Scientist: The target is a bacterial GrpB domain, a predicted nucleotidyltransferase of the UPF0157 family, and the binder is a nanobody, numbered sequentially along its chain.

Target: MSEAPHSSLETGLIGGIEKREIKIVPWRSEWRDMFHHHAERVQAALGPTLEGIEHIGSTSVAGLAAKPIIDILAIVQDPSREDRYLTALQAAGYELRVREPAFDEHRMFRTPERDVHIHVFPLDSAECRRYLLFRDYLRNCPETRDRYANLKRELSLKDWEDMNAYAEAKTAFIEQVIRQARQKDAPPS

Starting design: QVQLVETGGGLVQAGGSLRLSCAASGNIDSIFNRGWYRQAPGKQRELVAAITSSGSTRYADSVQGRFTISRDNAKNAVYLQMNSLTPEDTAVYFCNAGDGFIPLREDRYDYWGQGTQVTVSS

The predicted pose of the binder on its target:
Amino acid sequence: MSEAPHSSLETGLIGGIEKREIKIVPWRSEWRDMFHHHAERVQAALGPTLEGIEHIGSTSVAGLAAKPIIDILAIVQDPSREDRYLTALQAAGYELRVREPAFDEHRMFRTPERDVHIHVFPLDSAECRRYLLFRDYLRNCPETRDRYANLKRELSLKDWEDMNAYAEAKTAFIEQVIRQARQKDAPPS
Amino acid sequence: QVQLVETGGGLVQAGGSLRLSCAASGNIDSIFNRGWYRQAPGKQRELVAAITSSGSTRYADSVQGRFTISRDNAKNAVYLQMNSLTPEDTAVYFCNAGDGFIPLREDRYDYWGQGTQVTVSS
Repeated sequence: MSEAPHSSLETGLIGGIEKREIKIVPWRSEWRDMFHHHAERVQAALGPTLEGIEHIGSTSVAGLAAKPIIDILAIVQDPSREDRYLTALQAAGYELRVREPAFDEHRMFRTPERDVHIHVFPLDSAECRRYLLFRDYLRNCPETRDRYANLKRELSLKDWEDMNAYAEAKTAFIEQVIRQARQKDAPPS
Repeated sequence: QVQLVETGGGLVQAGGSLRLSCAASGNIDSIFNRGWYRQAPGKQRELVAAITSSGSTRYADSVQGRFTISRDNAKNAVYLQMNSLTPEDTAVYFCNAGDGFIPLREDRYDYWGQGTQVTVSS
């Protein structure tokens, strides 16, 4: 599941709901190499259509224990124009799994191995800014990073009946971090 | 641990050329992207050009065909060749190193150089 401050567990899924058991593991430097490899593949596939690309989610934060799923932000001009990128990403080996027009025209593509998620968003997405703000805060605040790791580990031990509480607790933490990050990033002089 | 230093800025007549250099020190082996951004007075810092570790390049529309980004791995350096300059190119130019590129960069958590002034007179 993505480390983004957004939940789409049952909405926008293509192919239905999947049951997955993915454990939280210590951060691995190989995740950086996986990002590089897949980012180059996405850039080669999309060429000029790709306006931006970034490593996001917990695997982008050194020292942060996480599910071993690489989240990649891919910015395109207009994600509703699937003719501009869908076939190219499919030919590069990615499967469309999430289509959320009401959520900044979000699309999510995934590797068959289910270990890489490509999140497609438009140029001016508020969600893109939230992903990056959260990532950057955790990169610079080890104590907050470690608290997030502990929270995720604790929540991963609960059964599926706590999924709403799981989502709420995780979302509340992410929003608190974003509020703190925005206060620190008030207009610099 | 990474330090970036820009050189090559200056004053140039419209239609002229400049070559900016960005030398990196420290461990850049894990850096995916190197880039140039610019900031004119009263404007946001905007992407000018980016080059990935594999050599793939990206340019802002306003500089496409006039600017060329390149790299020299032996010197840990990235260059920006700027041709056909106009007064609209006047800005402080910053080199950047990080995990990607986006068209408008507002955060300060990547590695950045101190900036070099480019002034294009009419």

How does it sit?

Colleague: The binder's CDR3 lies along the target strand E51 to H55, while CDR1 and CDR2 meet the target helix carrying H36 and E40. Every structure and outcome here is a computational estimate, not a measurement.

Scientist: Binder F32, in CDR1, rests against target F35, H36, A39 and E40. What consequence does F32N have?

Colleague: Predicted binding becomes far weaker, and no reliable pose emerges. A small polar amide probably cannot cover that helix face as the ring does.

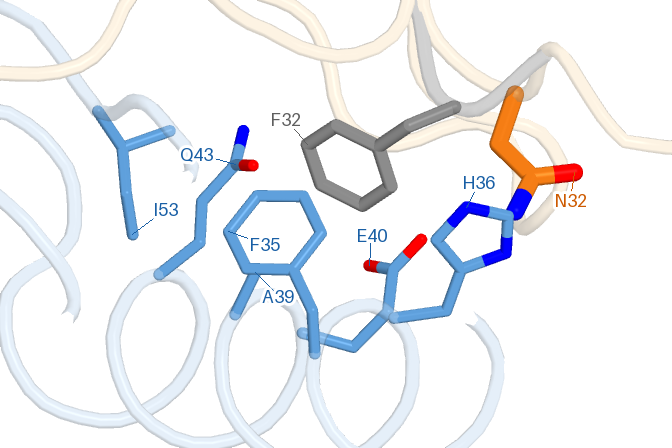
F32N overlaid on the earlier pose near target F35, H36 and E40, with the old side chain gray, the new orange and target residues blue. Dashes in these pictures mark polar contacts in a single prediction; the text counts only contacts that most of the models share.

Scientist: Binder F101, in CDR3, contacts target E51, G52 and I53, and pairs its backbone with I53. How does F101L compare with the running best?

Colleague: It probably underperforms by a wide margin, with its placement uncertain. Leucine is hydrophobic too, so the flat ring may be what suits this strand.

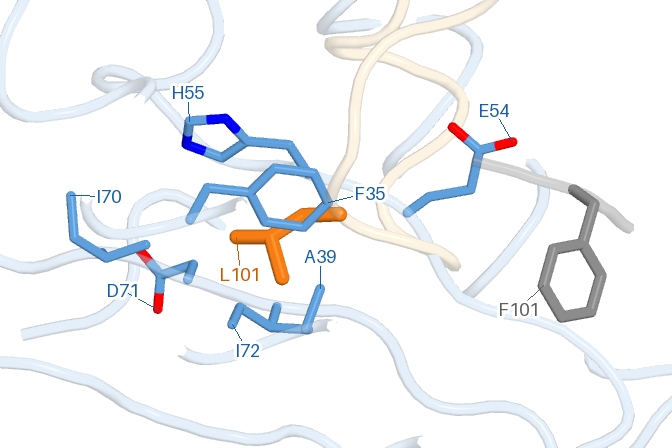
F101L overlaid on the earlier pose near target F35, E54 and H55.

Scientist: Back to binder F32 on the helix. Gain, loss or no change from F32L?

Colleague: A large predicted loss, without a dependable pose. Hydrophobicity alone apparently cannot replace the aromatic shape.

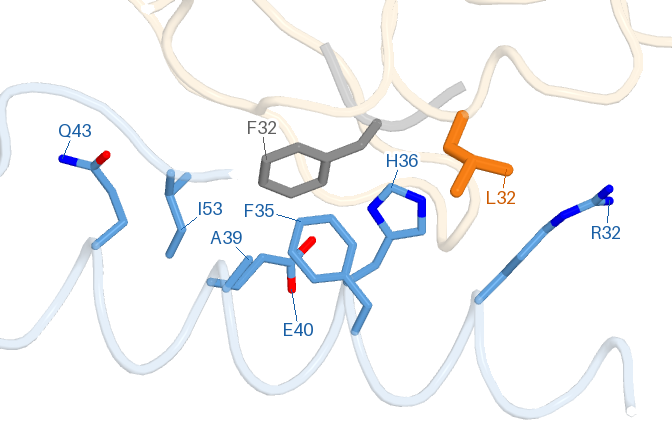
F32L near target F35, H36, A39 and E40.

Scientist: Binder I102, in CDR3, leans on target E54 and I75. Is binding worse after I102P?

Colleague: Yes, it is predicted to be much worse, with no settled pose. Proline removes a backbone NH and restricts the chain, which could distort the pairing next door.

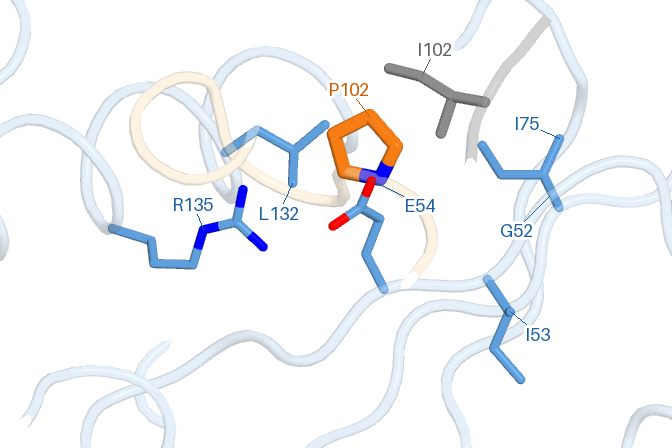
I102P overlaid on the earlier pose near target E54 and I75.

Scientist: Binder R58, in CDR2, hydrogen-bonds to the backbone of target L50 and forms a salt bridge with E51, while binder F101 lies on the strand. How do you rate R58K+F101V?

Colleague: Most likely very harmful, and the pose is unresolved. Lysine offers fewer hydrogen bonds and valine lacks the ring, but their effects cannot be separated. The starting design remains the running best.

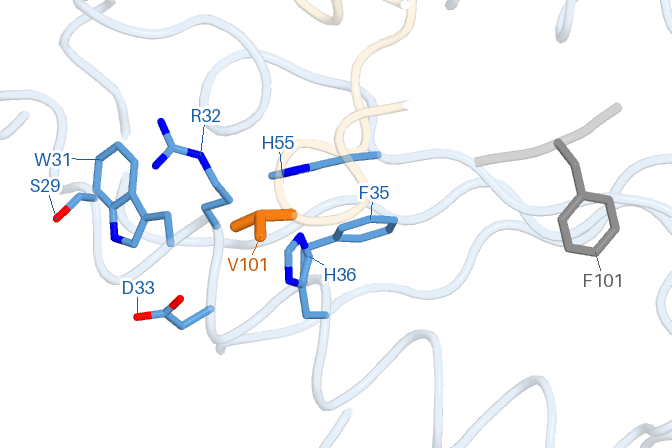
F101V, from R58K+F101V, overlaid on the earlier pose near target R32, F35 and H36.

Scientist: Binder L104, in CDR3, has no consistent target contact. Where does L104R land?

Colleague: Above the running best in the predictions, so it carries forward. Arginine lies against target L123 and forms a salt bridge with D124. Its length and charge probably let it reach this acidic loop.

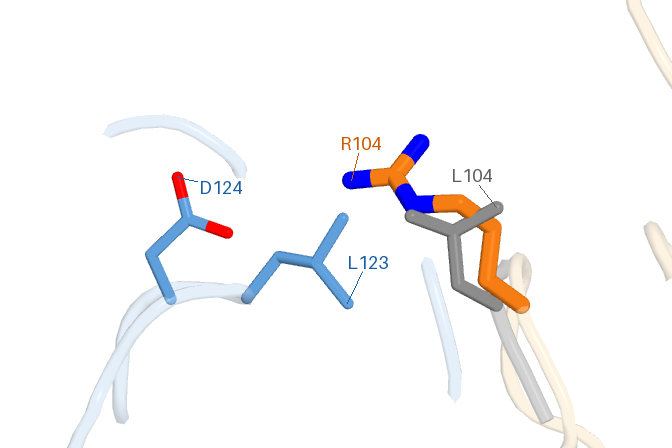
L104R beside target L123 and D124.

Scientist: Binder P103, also in CDR3, touches target E51 and L123. What does P103R do to binding?

Colleague: It is expected to become far weaker. Arginine adds a backbone hydrogen bond and a salt bridge to E51, but the L123 contact goes. Binder R58 also loses its bond to target L50, and binder Y109 leaves target N140. Those losses may outweigh the local gains.

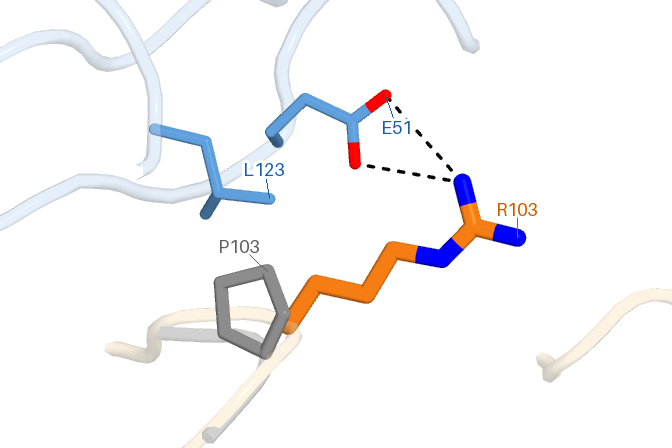
P103R beside target E51 and L123.

Scientist: Binder S56, in CDR2, hydrogen-bonds to target E40, and binder P103 still touches E51 and L123. How does S56V+P103R compare?

Colleague: It probably outperforms the running best, and both replacements carry forward. V56 only grazes E40, while R103 bonds to E51 as it did alone. CDR1 contacts shift: binder D29 pairs with target R32 and binder I31 meets H36, as binder S30 and F32 give up contacts. Binder D99 also reaches target F35. S56V makes the difference alongside R103, perhaps by letting the binder resettle, though its effect alone is unknown.

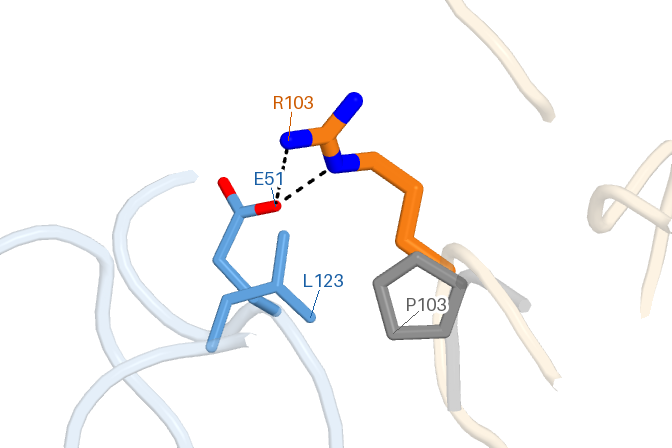
P103R, from S56V+P103R, beside target E51 and L123.

Scientist: Binder S54, in CDR2, also hydrogen-bonds to target E40. Gain, loss or no change from S54G?

Colleague: A predicted gain, giving a new running best. Glycine bonds to E40 through its backbone. Binder V56 now nestles against target E40 and Q43, and binder R58 against P48, although contacts with target G47 and D185 lapse. Removing the side chain may let CDR2 approach the helix more closely.

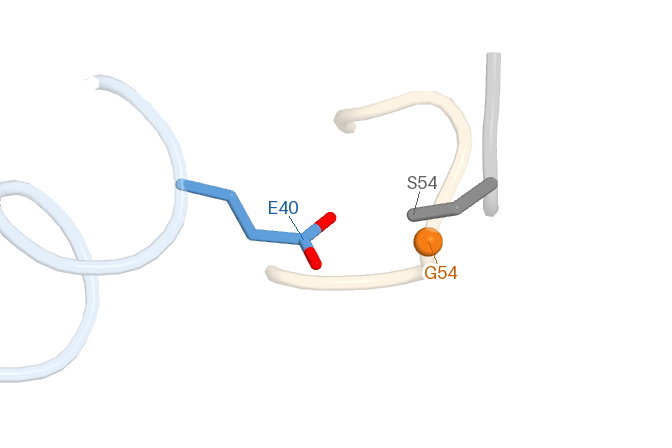
S54G beside target E40.

Scientist: Binder R103 now touches target L123 and holds E51 through both backbone and charge. Is binding worse after R103L?

Colleague: No, it is modelled as about the same, and R103 stays. Leucine keeps the backbone bond and packing with E51. The L123 contact goes, as do the E51 salt bridges from this position and binder R58, suggesting they are dispensable here.

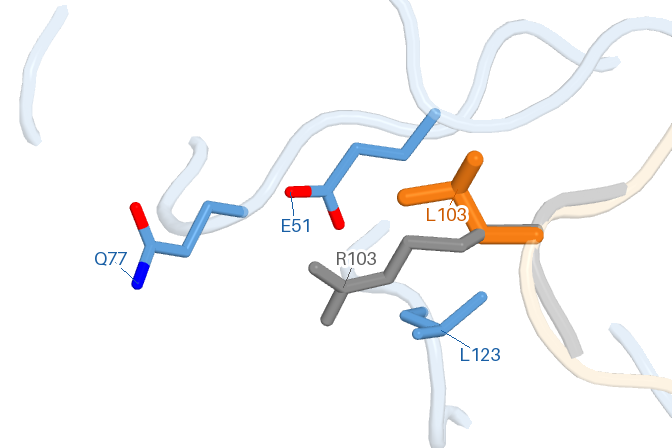
R103L near target E51, Q77 and L123.

Scientist: Binder F32 now only brushes target H36. How do you rate F32V?

Colleague: Harmful, most likely. Valine does pack against H36, but binder R58 loses target P48 and binder F101 loses Q43. The larger ring may support the neighboring loops even when it hardly contacts the target.

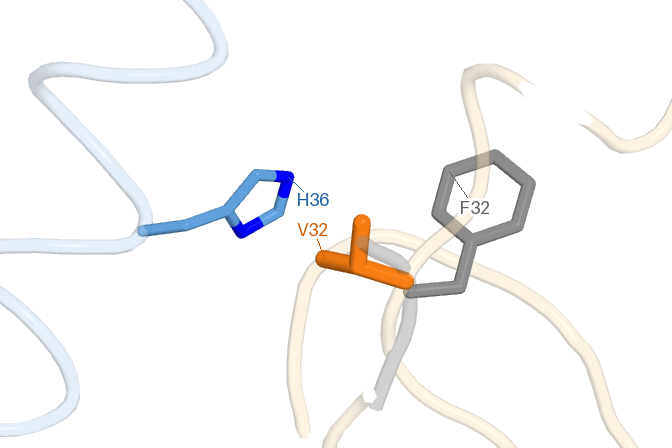
F32V beside target H36.

Scientist: Binder D99, in CDR3, touches target F35 and H55, sits near the like-charged E54, and bridges to R135 and R139. Binder F101 spans target Q43 and L50 to I53. Where does D99E+F101W land?

Colleague: Below the running best, by prediction. E99 keeps H55 and R139 but loses F35 and R135. W101 keeps the strand contacts and hydrogen-bonds to Q43, while binder R103 leaves L123. Larger side chains may fit less neatly, but either replacement could be responsible.

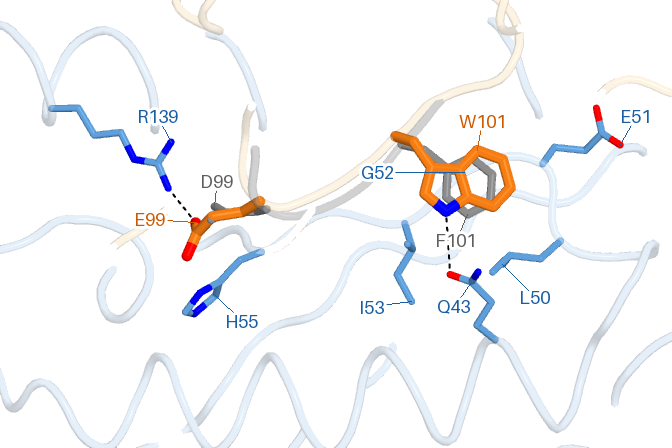
D99E+F101W near target Q43, L50 to I53, H55 and R139.

Scientist: In the binder's CDR3, G98 skims target H36 and R108 has no lasting contact. What consequence does G98A+R108Y have?

Colleague: Computed binding becomes far weaker. A98 hardly reaches target E54, Y108 lies on L132 and L133, and binder E106 pairs with target R129. However, binder G54 and V56 lose their hold on the helix, and binder D110 nears the like-charged target D136. The pair may tilt the binder away from E40.

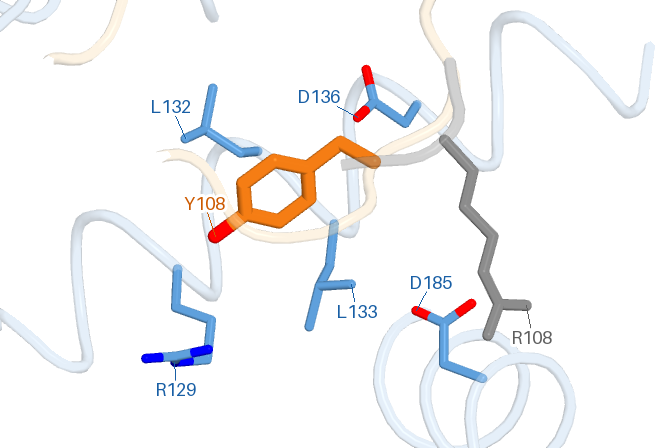
R108Y, from G98A+R108Y, near target R129, L132 and L133.

Scientist: Binder I31, in CDR1, rests on target H36 and bonds to it through its backbone. Binder G100, in CDR3, lightly touches target I53 and E54. How does I31Y+G100H compare?

Colleague: It probably falls far short, and no trustworthy pose is found. Either added ring might crowd the interface.

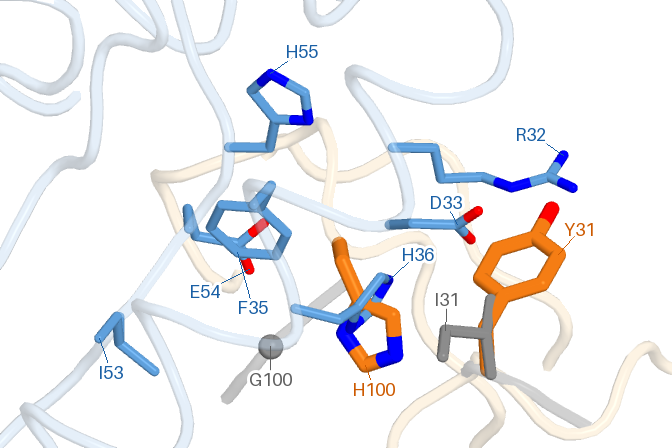
I31Y+G100H overlaid on the earlier pose near target H36, I53 and E54.

Scientist: With binder I31 still on target H36, is I31Q a gain, a loss or no change?

Colleague: A large predicted loss, again with uncertain placement. Taken with the tyrosine design, this hints that a compact nonpolar side chain fits best here.

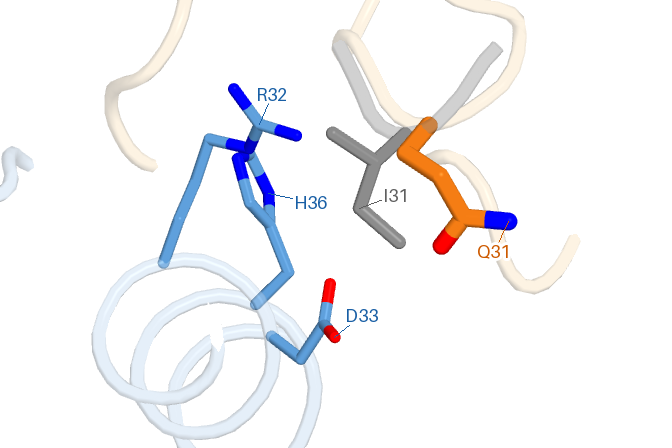
I31Q overlaid on the earlier pose near target R32, D33 and H36.

Scientist: Which design is best overall?

Colleague: The one carrying S54G+S56V+P103R+L104R. It is predicted to bind far better than the start, with a confidently modelled interface.

Final design: QVQLVETGGGLVQAGGSLRLSCAASGNIDSIFNRGWYRQAPGKQRELVAAITSGGVTRYADSVQGRFTISRDNAKNAVYLQMNSLTPEDTAVYFCNAGDGFIRRREDRYDYWGQGTQVTVSS

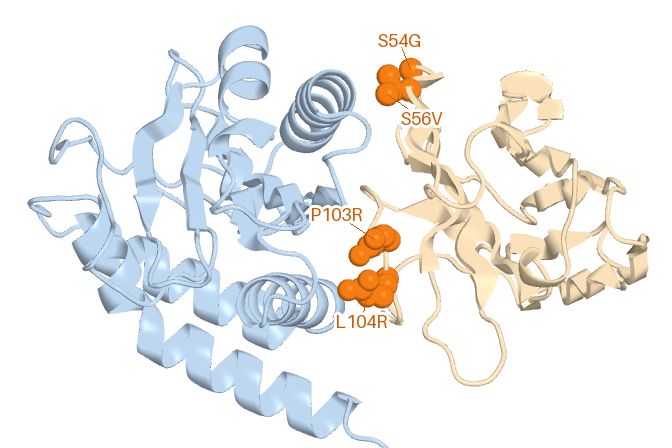
The final complex, with the target pale blue, the binder pale orange and side chains that differ from the start as orange spheres.

Scientist: What does this target want from a binder?

Colleague: The predictions favor a CDR3 paired with the target strand, with phenylalanine at binder 101 and isoleucine at 102. Binder 103 can be arginine or leucine once CDR2 has G54 and V56, and both give a backbone bond to target E51. Arginine at binder 104 suits target D124, and the best design keeps binder D99 against target R135 and R139, and binder R58 against E51.

At the target helix, they favor binder G54 and V56 close to E40, compact nonpolar I31 on H36, and an aromatic ring at binder 32. They disfavor shrinking binder F32 or F101, proline at 102, glutamine at 31, and P103R while S56 remains. Enlarging binder G98 or G100 also looks risky, though each appears only in a pair. New contacts seem to help little when they cost the hold on the helix or strand.